User: The target is a BD-FAE-like domain-containing protein from Enterococcus.

Target sequence: MKILPITMEDTQNKLTVHAMGYVMDTIPEIDPNRRRPAIIICPGGGYHRLSPRESEPVAIQMLALGYQAFILQYSVDAESFYPKQLFQLAHLIRYVRQHAMEFTVDPEKIVVAGFSAVGHLT

Starting minibinder sequence: DEEDRRRYPGPTLTPVILKVTYPDGEEEEIDTVIPVYAKSQEEIERKIRRWPMRASGVKEVEVRRRPNGLILSARLN

The two are predicted to dock like this:
Amino acid sequence: MKILPITMEDTQNKLTVHAMGYVMDTIPEIDPNRRRPAIIICPGGGYHRLSPRESEPVAIQMLALGYQAFILQYSVDAESFYPKQLFQLAHLIRYVRQHAMEFTVDPEKIVVAGFSAVGHLT
Amino acid sequence: DEEDRRRYPGPTLTPVILKVTYPDGEEEEIDTVIPVYAKSQEEIERKIRRWPMRASGVKEVEVRRRPNGLILSARLN
Repeated sequence: MKILPITMEDTQNKLTVHAMGYVMDTIPEIDPNRRRPAIIICPGGGYHRLSPRESEPVAIQMLALGYQAFILQYSVDAESFYPKQLFQLAHLIRYVRQHAMEFTVDPEKIVVAGFSAVGHLT
Repeated sequence: DEEDRRRYPGPTLTPVILKVTYPDGEEEEIDTVIPVYAKSQEEIERKIRRWPMRASGVKEVEVRRRPNGLILSARLN
């Protein structure tokens, strides 16, 4: 397993994207061609922020279920309002799809845990 | 935010199809869900249309209604 910090900059749209990838390695002797679905975890926006400590257990659980997991990390200050958070999500999805070979991800199987699905814990 | 929580029992989880066009012409379509404090589809749409789109670096935004949610089409600068 690798934990990969991801940073993307879109200066024309004044967007910076921070994410943390949780990527299981392949075992070539067992299945060298295995590709996993990816899940992108959005720990909430506006009212429903999860800390990194709260999001990491969810990512680990998704790895156990056979996903590669990516946590979208964004501030809950005024700069982390809608729709900016939606476009940060779009950039991360695009990044994962473009790097699917590196992440051993099936680029046709990328799912999103919605902005509030995880954030309703508090 | 605090006023919304007092006026409503909880947010309405609104299905949204986000269609994004990047400056290079590449497109992404994302099925997602956003929380909106509202009592009707009309109120949800009105709140989304008032989002600070210019401060988000978005060039164009269109909001369209669907039977159980919204389509949000945006073009990035």

Model: All structures and effects here come from computation, not from experiment.

User: Binder loop residue S56 only grazes target N13. What does S56Q do?

Model: It is predicted to be deleterious. This candidate cannot be placed reliably on the target, so the cause is unclear. The starting design remains the current lead.

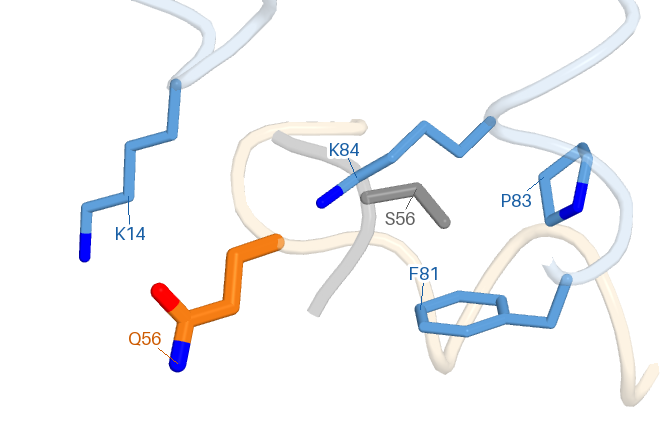
S56Q overlaid on the earlier pose near target K14, F81, P83 and K84, with the old side chain gray, the new one orange and target residues blue. Here and below, any dashes link polar atoms that lie close in one sampled model; the description keeps to bonds found in a majority of the models.

User: Y22, on the binder's first strand, lies against target A90, H91 and R94 and hydrogen-bonds to the backbone of A90 and H91. What about Y22E?

Model: The candidate is inferior by the score. Its pose is uncertain, but glutamate probably cannot cover this helix as the aromatic ring does.

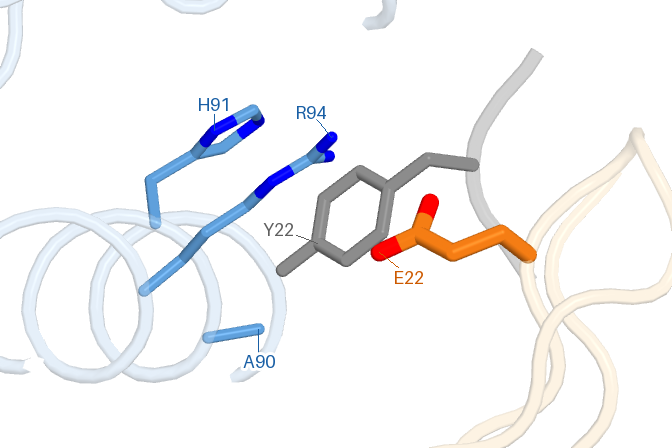
Y22E beside target A90, H91 and R94.

User: And Y22T, replacing the same ring?

Model: That is also expected to hurt. No dependable pose emerges; threonine keeps a hydroxyl but is likely too short to reach the target backbone.

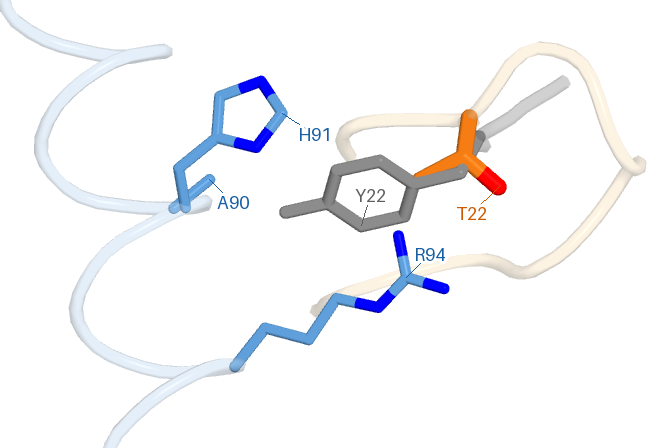
Y22T overlaid on the earlier pose, with target A90, H91 and R94.

User: P52, in the binder's second helix, brushes target Y82 and P83. How does P52F fare?

Model: The predicted effect is positive, making this the current lead. The pose shifts: F52 settles against target P83, L86 and F87, and binder E28 meets target I93. The ring plausibly fills a hydrophobic patch that proline leaves open.

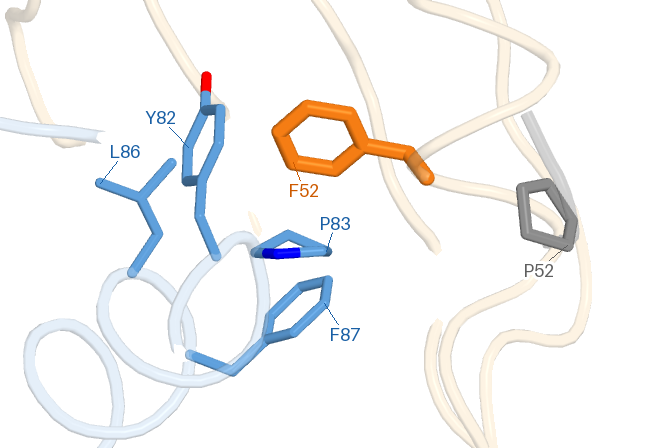
P52F with target Y82, P83, L86 and F87, the old binder overlaid on the new pose.

User: What about D4L with E28V? Binder D4, in the first helix, has no steady target contact. E28, on the second strand, touches target I93 and R94 and forms a salt bridge with R97.

Model: The pair is predicted to be beneficial, and both edits carry forward. V28 rests on target A90, I93 and R94, while target R97 now pairs with binder E26 and hydrogen-bonds to the backbone of binder E27. Valine may suit this largely nonpolar spot. L4 makes no lasting contact, but neither edit is tested alone, so the credit is undivided.

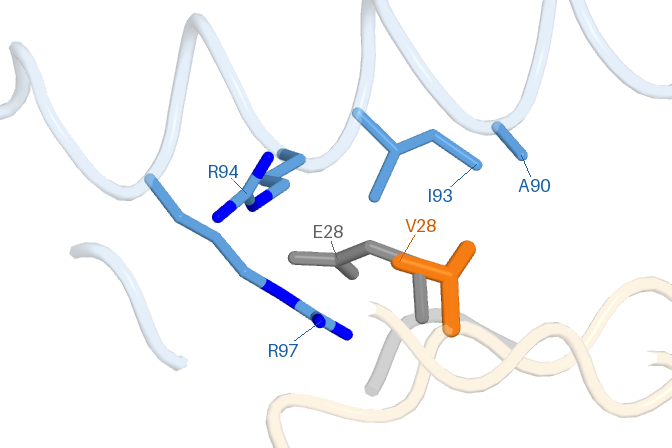
E28V among target A90, I93, R94 and R97.

User: Binder Y22 now also hydrogen-bonds to target H91's side chain. What happens with Y22R?

Model: This candidate is predicted to bind far worse, and its placement is unresolved. Arginine may be repelled by target R94 and, like glutamate and threonine, lacks the ring that seems to matter here.

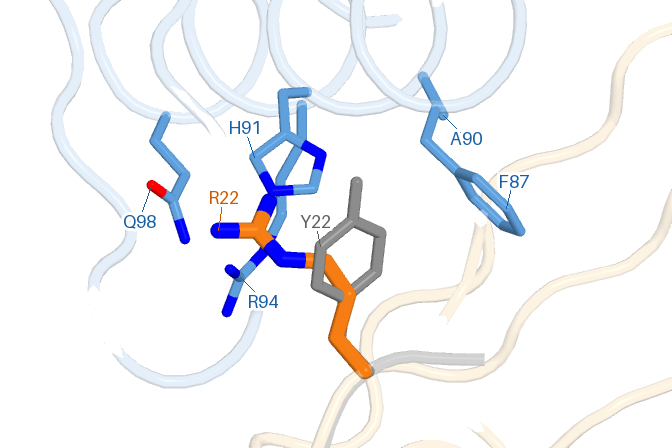
Y22R overlaid on the earlier pose, with target F87, A90, H91, R94 and Q98.

User: Binder V28 sits against target A90, I93 and R94. How about V28W?

Model: The predicted effect is strongly negative. Without a trustworthy pose, the reason is an inference: tryptophan is probably too bulky to fit between the binder strand and the target helix.

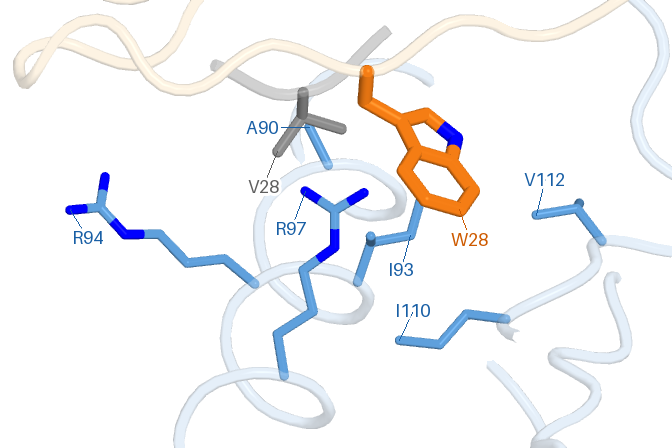
V28W near target A90, I93, R94 and R97.

User: Binder V33, on the second strand, skims target A117, and L76, on the fourth, leans on target F87. What do V33I and L76N do together?

Model: They are expected to hurt badly, and the binding geometry is uncertain. Polar asparagine could weaken the hydrophobic cover over F87, but V33I may also contribute.

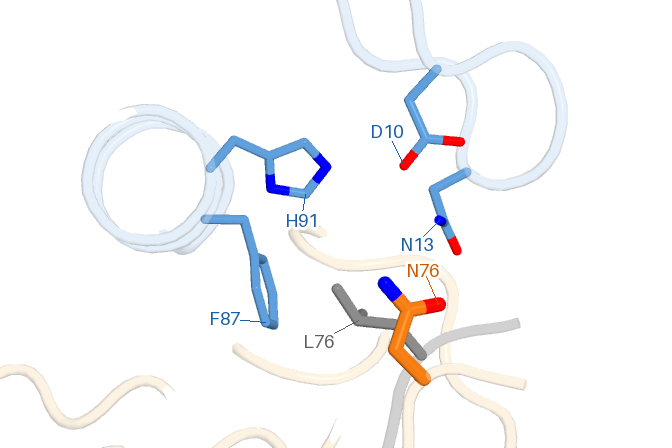
L76N overlaid on the earlier pose, with target D10, N13, F87 and H91.

User: T32, on the binder's second strand, contacts target L86. What does T32Y give?

Model: It is inferior to the current lead by the score. Y32 reaches target Y82, L86, A117 and V118, but binder I30 trades target L86 for I93, and binder S56 loses its hydrogen bond to target N13's backbone. Accommodating the ring may cost more than its contacts return.

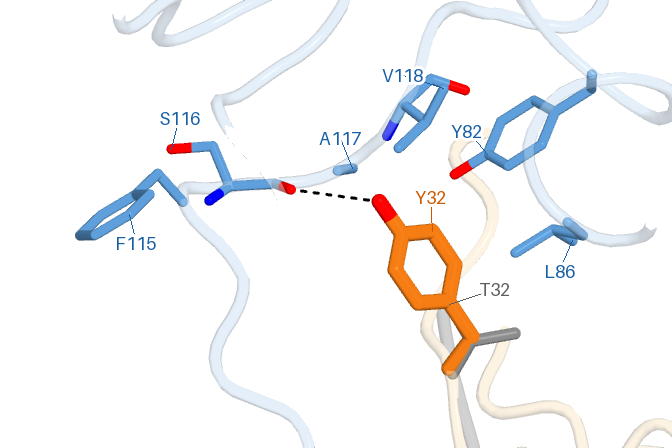
T32Y with target Y82, L86, A117 and V118.

User: A74, on the binder's fourth strand, touches target F87. And A74V?

Model: This edit is expected to help and joins the current lead. V74 meets the same ring, perhaps filling the space more snugly. Other contacts rearrange too, with binder I30 moving from target L86 to I93, so the gain may not be purely local.

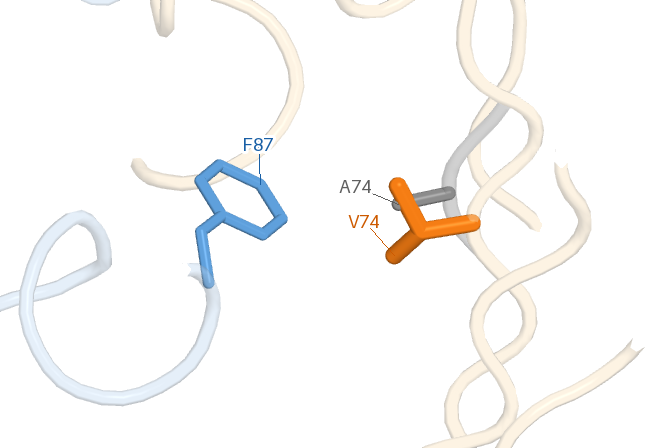
A74V beside target F87.

User: Binder loop residue A55 rests on target P83. How does A55E compare?

Model: It is superior by the score and becomes the current lead. E55 lies along target P83, K84 and F87 and forms a salt bridge with K84, while binder G57's backbone gains a hydrogen bond to target N13. Glutamate likely supplies both reach and a complementary charge.

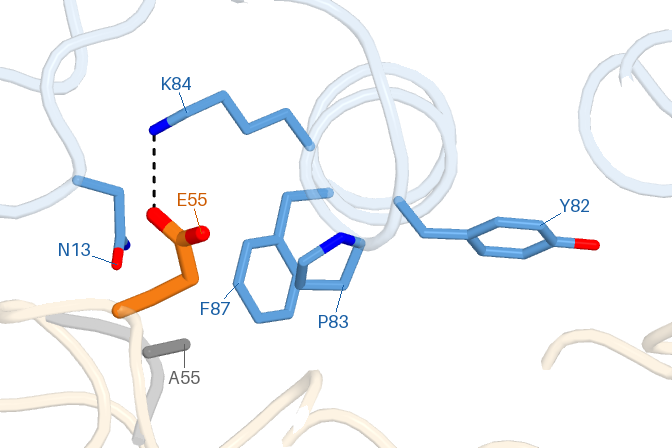
A55E with target N13, P83, K84 and F87.

User: Binder F52 now covers target P83 and F87. What about F52M?

Model: Binding is predicted to be worse. M52 keeps F87 but loses P83, and binder Y22 and S56 lose hydrogen bonds to the backbone of target A90 and Q12, respectively. Despite some new contacts elsewhere, a flexible chain seems to brace this patch less well than a flat ring.

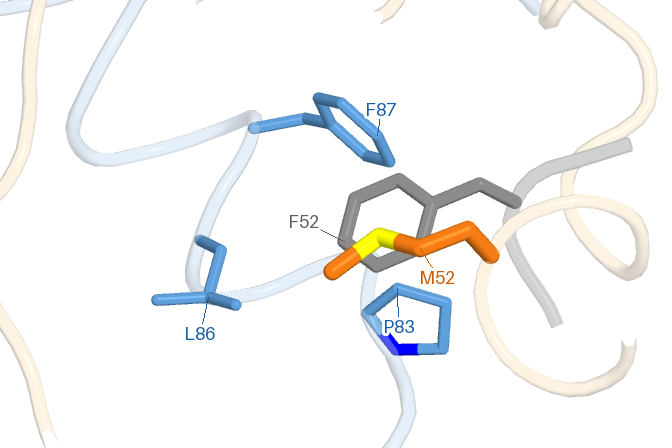
F52M near target P83, L86 and F87.

User: What if binder E55, which contacts target P83, K84 and F87, is changed by E55L?

Model: That is predicted to be strongly deleterious. Leucine retains P83 and F87 but no longer engages K84. Since alanine also lacks the salt bridge, charge pairing is the likely source of glutamate's advantage.

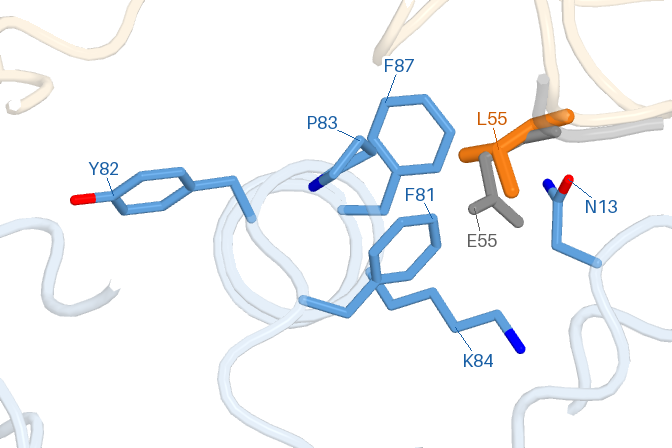
E55L with target P83, K84 and F87.

User: E26, on the binder's second strand, forms salt bridges with target R94 and R97 and hydrogen-bonds to Q98. What does E26Q do?

Model: The candidate is far inferior by the score. Q26 makes only glancing contact with R94 and Q98, and the salt bridges vanish. Glutamine is nearly the same size as glutamate, which points to the lost charge as the cause.

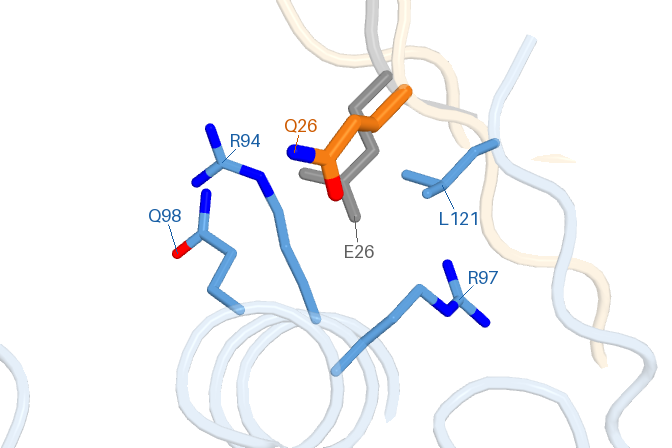
E26Q near target R94, R97 and Q98.

User: Binder P35, further along that strand, lies against target Y82. How does P35V do?

Model: It is predicted to bind much worse. V35 touches target H120 and makes backbone hydrogen bonds with G119 and L121, while both it and binder I34 leave target Y82. Proline may hold the strand in a favorable shape, though the contacts alone do not explain so large a drop.

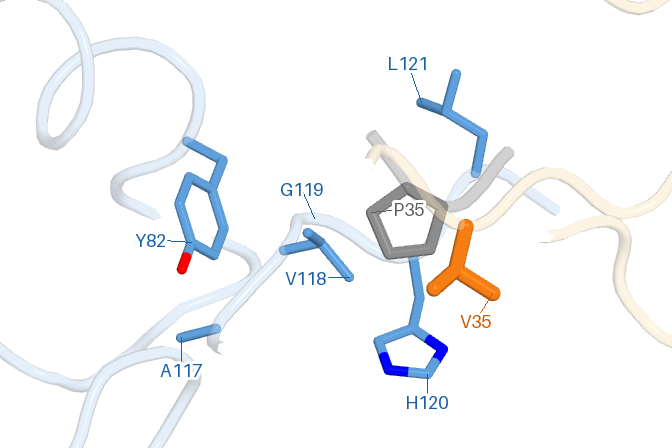
P35V with target Y82, G119, H120 and L121.

User: W51, in the binder's second helix, only just reaches target P83. And W51I?

Model: The edit is predicted to be neutral, so the current lead keeps W51. I51 meets target L121, as does binder V36, and binder P35 gains target A117. This position appears peripheral enough to accept either hydrophobic side chain.

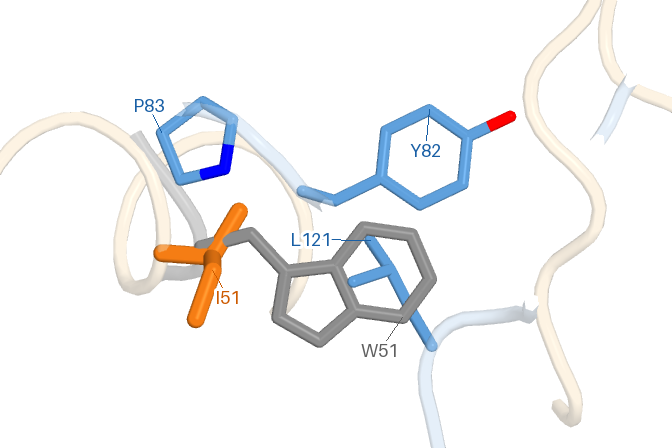
W51I near target Y82, P83 and L121.

User: What about F52K with N77D? Binder F52 sits on target P83 and F87, and N77, at the binder's end, lightly touches target Q12.

Model: Their predicted effect is negative. K52 finds no stable partner, D77 still only grazes Q12, and binder E55 loses target F87. Removing the ring is a plausible cause, consistent with F52M, but N77D's share cannot be separated.

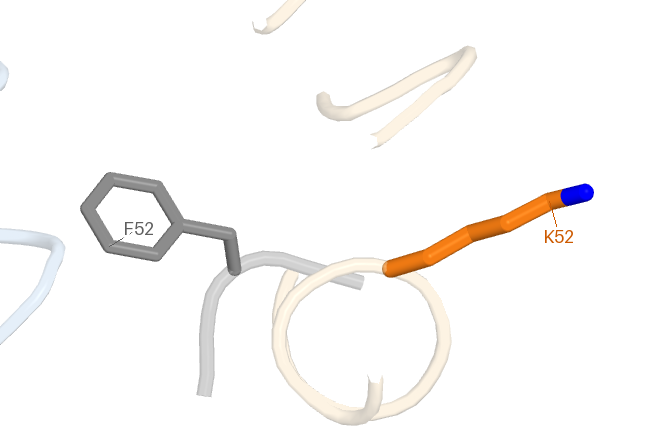
F52K, with the old binder overlaid on the new pose and no target residue close enough to draw.

User: Which candidate ranks highest overall, and what does this target want?

Model: The one carrying D4L, E28V, P52F, A55E and A74V is far superior to the start by the score, and its interface is confidently predicted.

Its sequence: DEELRRRYPGPTLTPVILKVTYPDGEEVEIDTVIPVYAKSQEEIERKIRRWFMRESGVKEVEVRRRPNGLILSVRLN

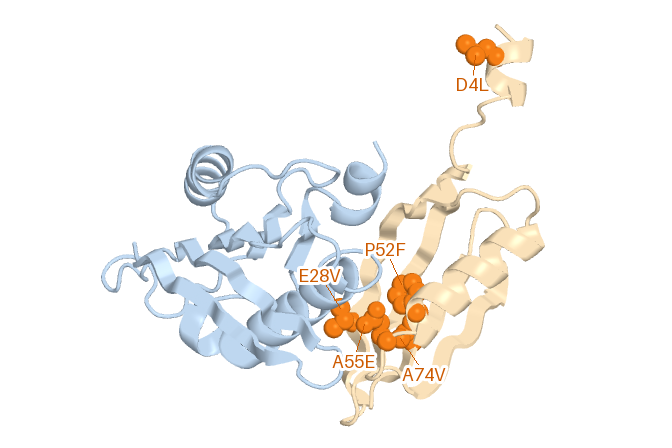
The whole final complex, with the target pale blue, the binder pale orange and side chains that differ from the start as orange spheres.

The predictions favor hydrophobic cover around target F87: an aromatic ring at binder position 52, supported by V58, V74 and L76. Along the target helix from L86 to R94, they favor aliphatic binder residues, namely L18, V20, V28 and I30, with tyrosine at 22 providing both a ring and hydrogen bonds. At the edges they favor acidic side chains, with binder D24 facing target R94, E26 facing R94 and R97, and E55 facing K84. Proline is preferred to valine at binder position 35, while 51 tolerates isoleucine.

On the binder, the predictions argue against removing the rings at 22 or 52, neutralizing E26 or E55, placing bulky aromatics at 28 or 32, and lengthening S56 to glutamine. A polar residue at 76 is also suspect, though that rests on a paired edit.